The target is a reverse transcriptase-like protein from Chloroflexota, possibly a single domain of it: MSPEGRPIIRLLFDGGSRGNPGPGYGTYRVDFPEGNFFYDYLDFDRRMTSNEAEYQTLLTGLDTLLSLLQRTGKDPRDYKLEVLGDSALVLSQVSGAWKARNPRMRRLRDEVRERLSQFGEYELVQVPRSLSVRYLGH

The starting design is an 87-residue minibinder: MSEKKKKLLEESKEELKDKKAEVAELGEGAEELIKELEKAFKAFVELVEKNDKVTEAEINKIIDKLGESENVEELIMAFKQLVQKYQ

The predicted pose of the binder on its target:
């Protein structure tokens, strides 16, 4: 009998650019239910909008997590993924609360949704920017 | 102002940020177009905040143009026409 549901993986992301548009960057962190974690800093080496950088950071974190689960013989269907970020646009477009009217954002939204769908369950949580800055170091 | 309109204005501000970034890549004349776009958008936000008769459908139509339009001059005109309608 499953006592409370799936074990929870948490992914926190924060992306940005220097200028808008400008060179894109991002940070994400993945926390596992066992207490271990990993994080990465991303330098996209191209101009993008800050919203595009948010999407790319999330997408990169998702791909890295899915690859890690596959390489360690774990099935993402066994997990709930909680996605945390301060981007109202990304979280609202992925959830469907906002239309993705820009074709570039729509493609990114669809890619993120595809990765999220591989998990047994997922939840999108908007967090204050102060928490995102503190937790990810900027 | 209604909660739905507040959320639509929040969405519109994010769409403007992306549109300004697209215009910035046009090179010559981009700075002037961005200034005109910002001025027209500010007038649109003030209208929605102060005038309850602006409909959610009209606000959504403007946001669609913000996200989809390739012609910034037509977008600026759309803001101005909505503001003029309620003067």
């Amino acid at each position: 009998m499953s006592p409370e549901g799936r074990p929870i993986i948490r992914l926190l992301f924060d992306g940005g650019s220097r200028g808008n548009p400008g060179p894109g960057y991002g940070t994400y962190r993945v926390d596992f239910p066992e207490g271990n974690f990993f994080y990465d800093y991303l330098d996209f080496d191209r101009r993008m909008t800050s919203n595009e950088a948010e999407y790319q950071t999330l997408l990169t974190g998702l791909d890295t997590l899915l690859s890690l689960l596959q390489r360690t013989g774990k099935d993402p269907r066994d997990y709930k993924l909680e996605v945390l970020g301060d981007s109202a646009l990304v979280l609202s477009q992925v959830s469907g609360a906002w239309k993705a009217r820009n074709p570039r954002m729509r493609r990114l939204r669809d890619e993120v949704r595809e990765r999220l769908s591989q998990f047994g369950e997922y939840e999108l949580v908007q967090v204050p920017r102060s928490l995102s800055v503190r937790y990810l170091g900027h | 102002m209604s909660e739905k309109k507040k959320k639509l204005l929040e969405e519109s501000k994010e769409e403007l940020k992306d549109k300004k970034a697209e215009v910035a890549e046009l090179g010559e004349g981009a700075e002037e177009l961005i200034k005109e776009l910002e001025k027209a958008f500010k007038a649109f936000v003030e209208l929605v905040e102060k005038n309850d008769k602006v409909t959610e459908a009209e606000i959504n139509k403007i946001i669609d143009k913000l996200g989809e339009s390739e012609n910034v001059e037509e977008l600026i005109m759309a803001f101005k026409q909505l503001v003029q309608k309620y003067q």

All structures and binding outcomes here are computed predictions, untested by experiment.

The site consists largely of loops. On one side, the target presents W98 and the positively charged K99, R101 and R104; on the other, it presents N20, P21, R47, T49 and N51. The binder's helix 1 spans both regions, with contacts running from E10 to E25, while its helix 3, from N60 to E68, faces target K99 and R101. Each trial makes one or more replacements in the best binder so far, called the parent sequence.

Trial 1 changes A to K at position 21, where the helix 1 alanine rests against target N20, P21 and T49. This variant is predicted to bind far less tightly than the parent sequence and is dropped. No reliable bound arrangement emerges, possibly because a long, charged lysine cannot fit where a methyl group sat.

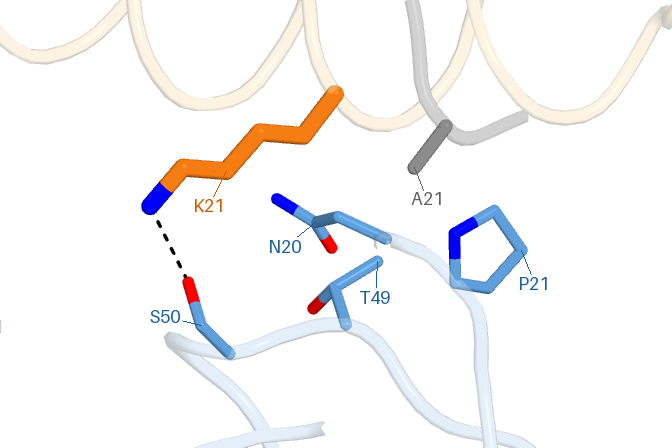
A to K at position 21, with the old side chain gray, the new one orange, and target N20, P21, T49 and S50 blue. The close-ups each come from a single predicted structure, whose polar contacts are dashed; some don't hold up in repeat predictions, and the text doesn't count them.

Trial 2 changes G to W at position 67, where the helix 3 glycine only grazes target R101, N102 and P103. With this replacement the predicted interaction is reinforced, and the variant becomes the parent sequence. The tryptophan lies against R101 and N102, although binder E22 loses its hydrogen bond to N102. The broad ring probably covers surface that glycine, having no side chain, leaves open.

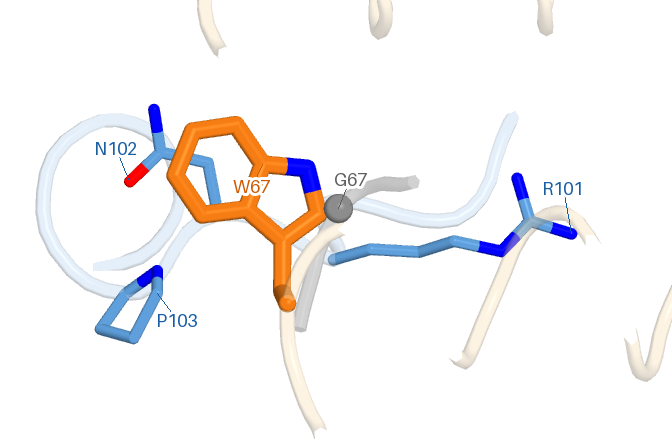
G to W at position 67, beside target R101, N102 and P103.

Trial 3 changes D to E at position 64, whose aspartate on helix 3 forms salt bridges with target K99 and R101. The result is a far weaker predicted hit and is set aside. The binder can no longer be placed with confidence. Since the charge is unchanged, the extra methylene may put the carboxylate in the wrong spot.

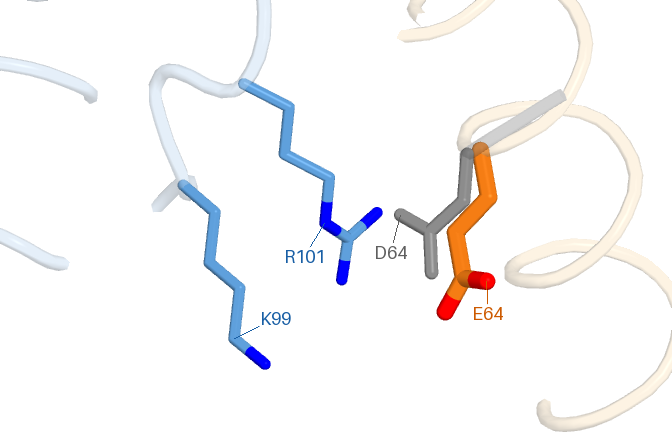
D to E at position 64, beside target K99 and R101.

Trial 4 changes E to D at position 22 and I to A at position 63. In the parent sequence, E22 has no lasting target contact and I63 leans on target R101. The pair likely makes a better binder, by prediction, and both replacements carry forward. D22 forms a salt bridge with target R104, and A63 still meets R101. Binder E15 gains a salt bridge and a hydrogen bond to R101, and K7 reaches target W98, while E14 loses its hydrogen bond to target N51. The shorter side chains may allow better charge pairing, but neither can be credited alone.

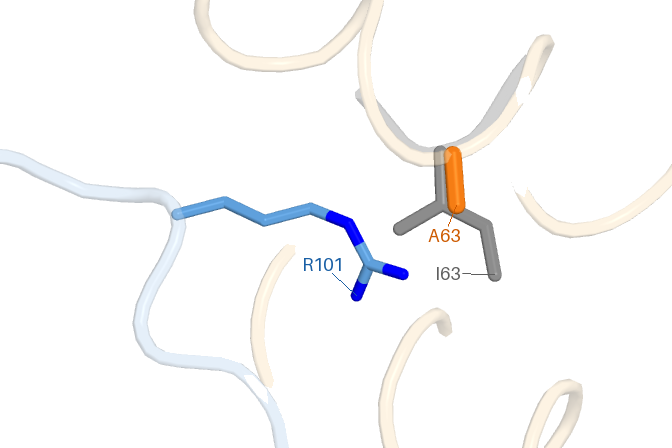
I to A at position 63, beside target R101.

Trial 5 changes E to F at position 10, E to N at 15, A to L at 24 and W to Y at 67. Binder E10 touches target W98, E15 bonds to target R101, W67 covers target R101 through P103, and A24 has no regular partner. This variant is expected to bind far less tightly and is discarded. It yields no dependable complex to inspect. Losing the charge at 15 may contribute, but the four effects cannot be separated.

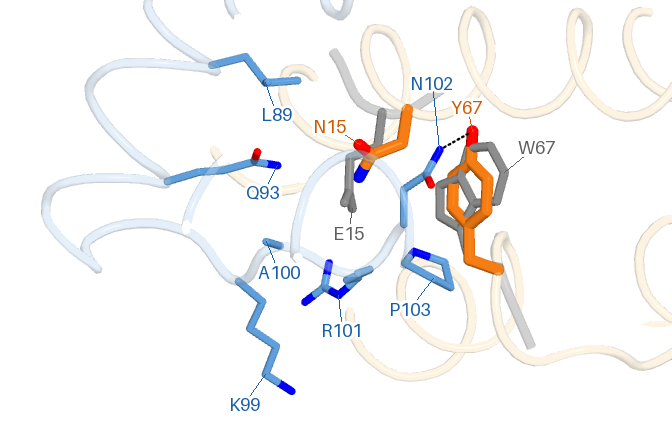
W to Y at position 67 and E to N at 15, near target R101, N102 and P103.

Trial 6 changes E to R at position 15, A to T at 21, E to K at 25 and D to A at 64. The old residues contact, respectively, target R101; N20 and P21; P21 and R47; and K99 and R101. These replacements severely undermine the modelled interaction, so the parent sequence stays. The binder's placement becomes uncertain. Removing three salt-bridging acids and adding two positive charges plausibly sets it at odds with this basic surface.

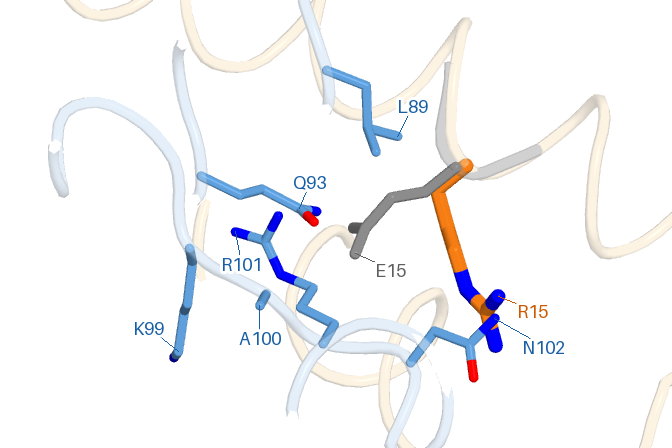
E to R at position 15, laid onto the earlier design's pose near target K99, R101 and N102.

Trial 7 changes E to L at position 15, whose glutamate pairs with the charge of target R101 and hydrogen-bonds to its backbone. The binder with leucine is a far weaker computed hit and is not kept. L15 still touches R101, but both polar links vanish, and binder K7 leaves target W98. Nonpolar contact apparently cannot substitute for a carboxylate here.

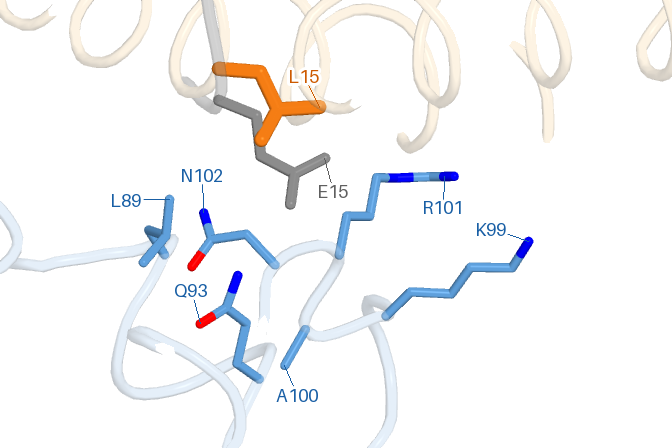
E to L at position 15, near target K99, R101 and N102.

Trial 8 changes E to L at position 11 and K to L at position 17. E11 lies against target W98 and forms a salt bridge with target R101, while K17 has a backbone hydrogen bond with target N20. The prediction points to a much poorer binder, and neither replacement stays. L11 nestles among target A88, L89, S92 and W98 but loses the salt bridge, and L17 only brushes the target. Contacts with W98 also shift from binder K7, E10 and E14 to L8 and E15. The new packing seemingly fails to repay what is lost.

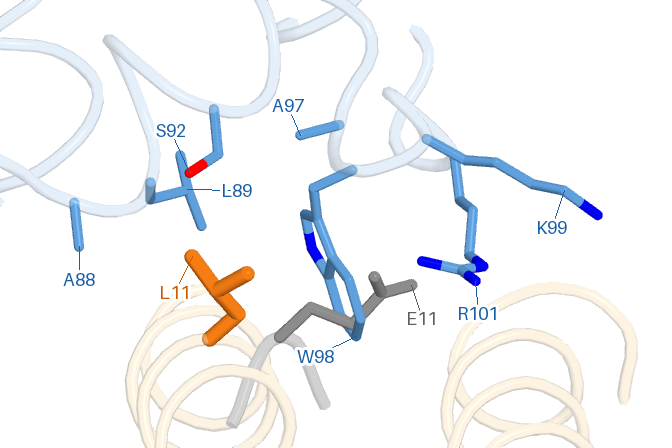
E to L at position 11, near target A88, L89, S92, W98 and R101.

Trial 9 changes K to L at position 7, L to I at 8, E to D at 15 and E to P at 56. K7 rests on target W98, L8 skims target R101, E15 bonds to R101, and E56 makes no consistent contact. This variant is predicted to bind more tightly and becomes the parent sequence. D15 keeps the salt bridge, while the other new residues have little or no target contact. Binder E11 gains a hydrogen bond to the backbone of target K99, and E14 regains one to target N51, though links to target N20 and T49 disappear. Helix 1 may settle differently, but no single replacement can be credited.

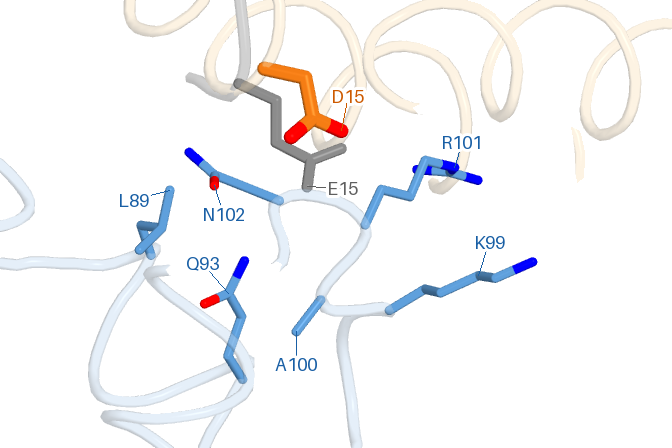
E to D at position 15, near target K99, R101 and N102.

Trial 10 changes K to H at position 17 and A to Q at position 63. K17 now only grazes target N20, S50 and N51, and A63 touches target R101. Owing to this pair, the computed interaction is greatly undermined, and the variant is dropped. H17 hydrogen-bonds to N20 and S50, and Q63 still meets R101, but packing is lost between binder D15 and R101 and between binder W67 and target P103. Loosening around R101 may outweigh the added hydrogen bonds.

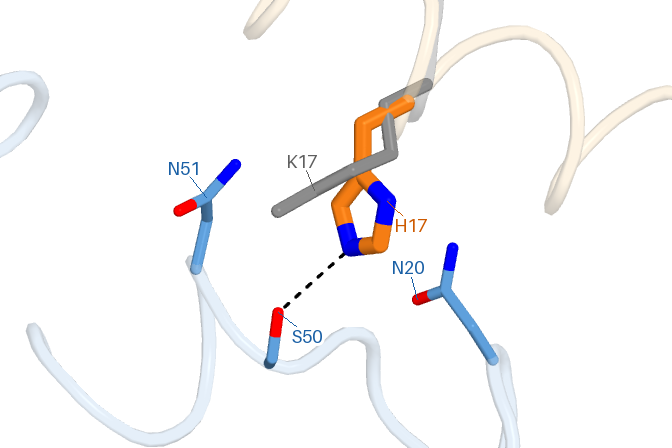
K to H at position 17, beside target N20, S50 and N51.

Trial 11 changes E to Q at position 11, whose glutamate engages target W98, the K99 backbone and R101. The glutamine version is a far weaker predicted hit and is set aside. Q11 retains the W98 contact and the K99 hydrogen bond but loses the salt bridge, and binder D15 and A63 stop pressing against R101. Because glutamine is nearly the same shape as glutamate, the missing charge is the likely cause.

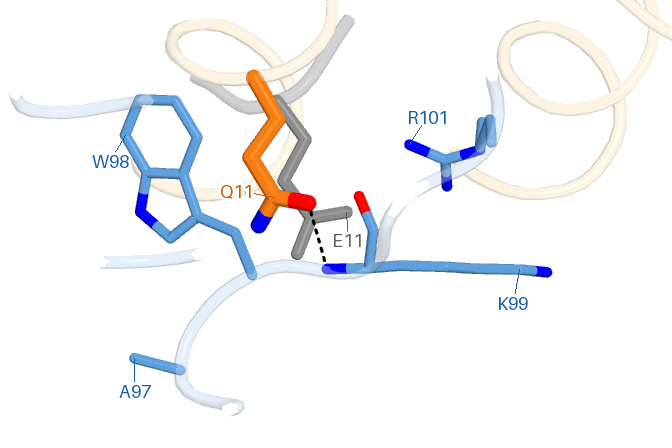
E to Q at position 11, beside target W98, K99 and R101.

Trial 12 changes L to W at position 7, where the helix 1 leucine lightly brushes target A97 and W98. As modelled, this is likely a much poorer binder, so leucine stays. W7 scarcely reaches A97, and binder A63 loses contact with target R101. These small changes do not explain so large a drop.

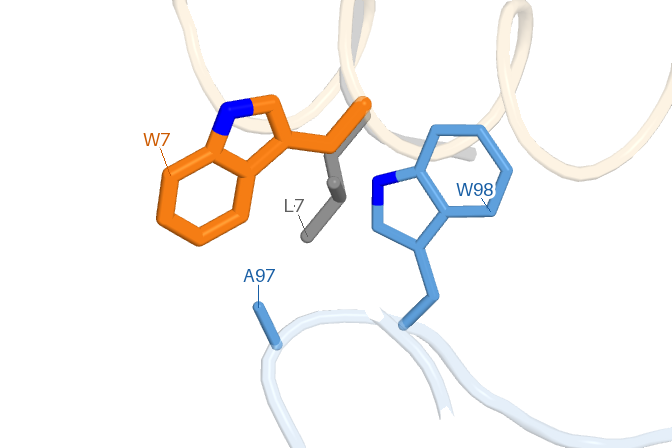
L to W at position 7, beside target A97 and W98.

Trial 13 changes D to E at position 22 and W to G at position 67, restoring two starting residues. D22 pairs with target R104, and W67 covers target R101 through P103. The variant is expected to bind less tightly and is not kept. E22 trades the salt bridge for a hydrogen bond to target N102, G67 hardly reaches the target, and binder D15 loses its hold on R101. Losing the ring probably contributes, consistent with trial 2.

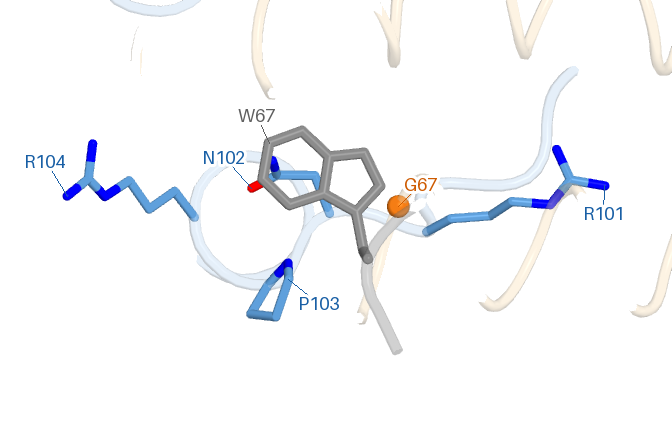
W to G at position 67, beside target R101, N102, P103 and R104.

Trial 14 changes D to E at position 15, where the aspartate forms a salt bridge with target R101. The predicted interaction is essentially undisturbed, and the parent sequence keeps D15. E15 holds the bridge and adds a hydrogen bond to the R101 backbone. Links to target N20 and T49 return as binder E14 loses its bond to target N51. Either acid seems to serve, so shortening this residue is unlikely to explain trial 9 by itself.

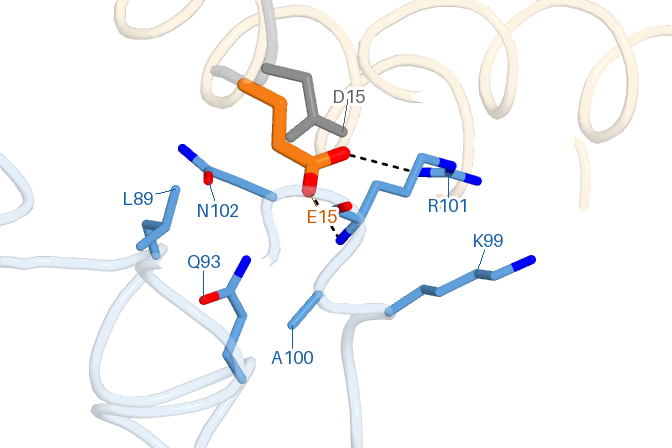
D to E at position 15, near target K99, R101 and N102.

Trial 15 changes E to F at position 14 and K to I at position 17. E14 hydrogen-bonds to target N51 and lies against target L89 and W98, while K17 makes only glancing contacts. This binder is a far weaker modelled hit and is discarded. F14 keeps the packing, with a backbone hydrogen bond to N51, and I17 meets target T49. However, binder D15, A21 and E25 lose packing against target R101, N20 and P21, respectively, suggesting that the hydrophobic pair unseats helix 1.

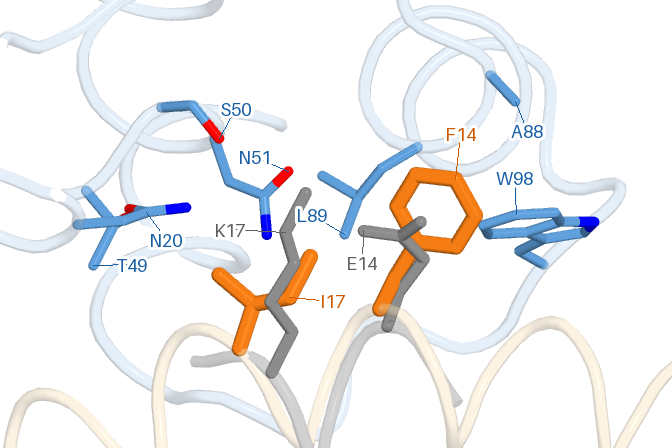
E to F at position 14 and K to I at 17, near target T49, N51, L89 and W98.

Trial 16 changes D to G at position 18, whose aspartate touches and hydrogen-bonds to target N51. Glycine likely makes a much poorer binder, by prediction, and is not adopted. No trustworthy bound structure results. Glycine removes the bonding side chain and may also destabilize helix 1.

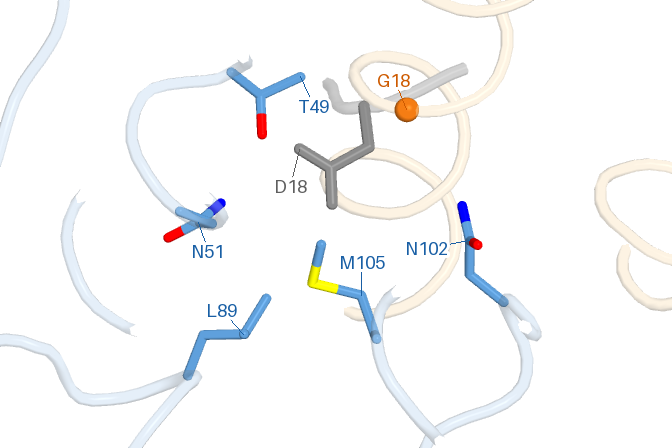
D to G at position 18, near target T49, N51 and M105.

The best design combines the replacements from trials 2, 4 and 9. It has a confidently modelled interface and is predicted to bind far better than the start: MSEKKKLILEESKEDLKDKKADVAELGEGAEELIKELEKAFKAFVELVEKNDKVTPAEINKIADKLWESENVEELIMAFKQLVQKYQ

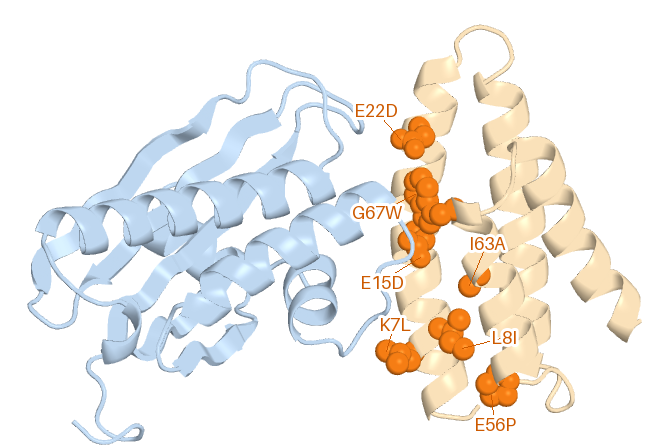
The final complex, with the target pale blue, the binder pale orange, and side chains that differ from the start as orange spheres.

The predictions favor an acidic binder face, centred on target R101. Binder E11, D15 and D64 all pair with that arginine, and N60 hydrogen-bonds to it. Position 11 appears to need its charge, position 15 accepts either acid, and position 64, which also reaches target K99, prefers aspartate. Further along, binder D22 and E25 pair with target R104 and R47, while binder E14 and D18 hydrogen-bond to target N51.

For packing, the predictions favor tryptophan at 67 over target R101 through P103, alanine at 21 against target N20 and P21, and binder E10, E11 and E14 against target W98. Alanine at 63 also seems to suit, though it is never tested alone. They argue against neutralizing or reversing the interface acids, putting bulky residues at 7 or 21, and giving up contacts around target R101 for new ones elsewhere.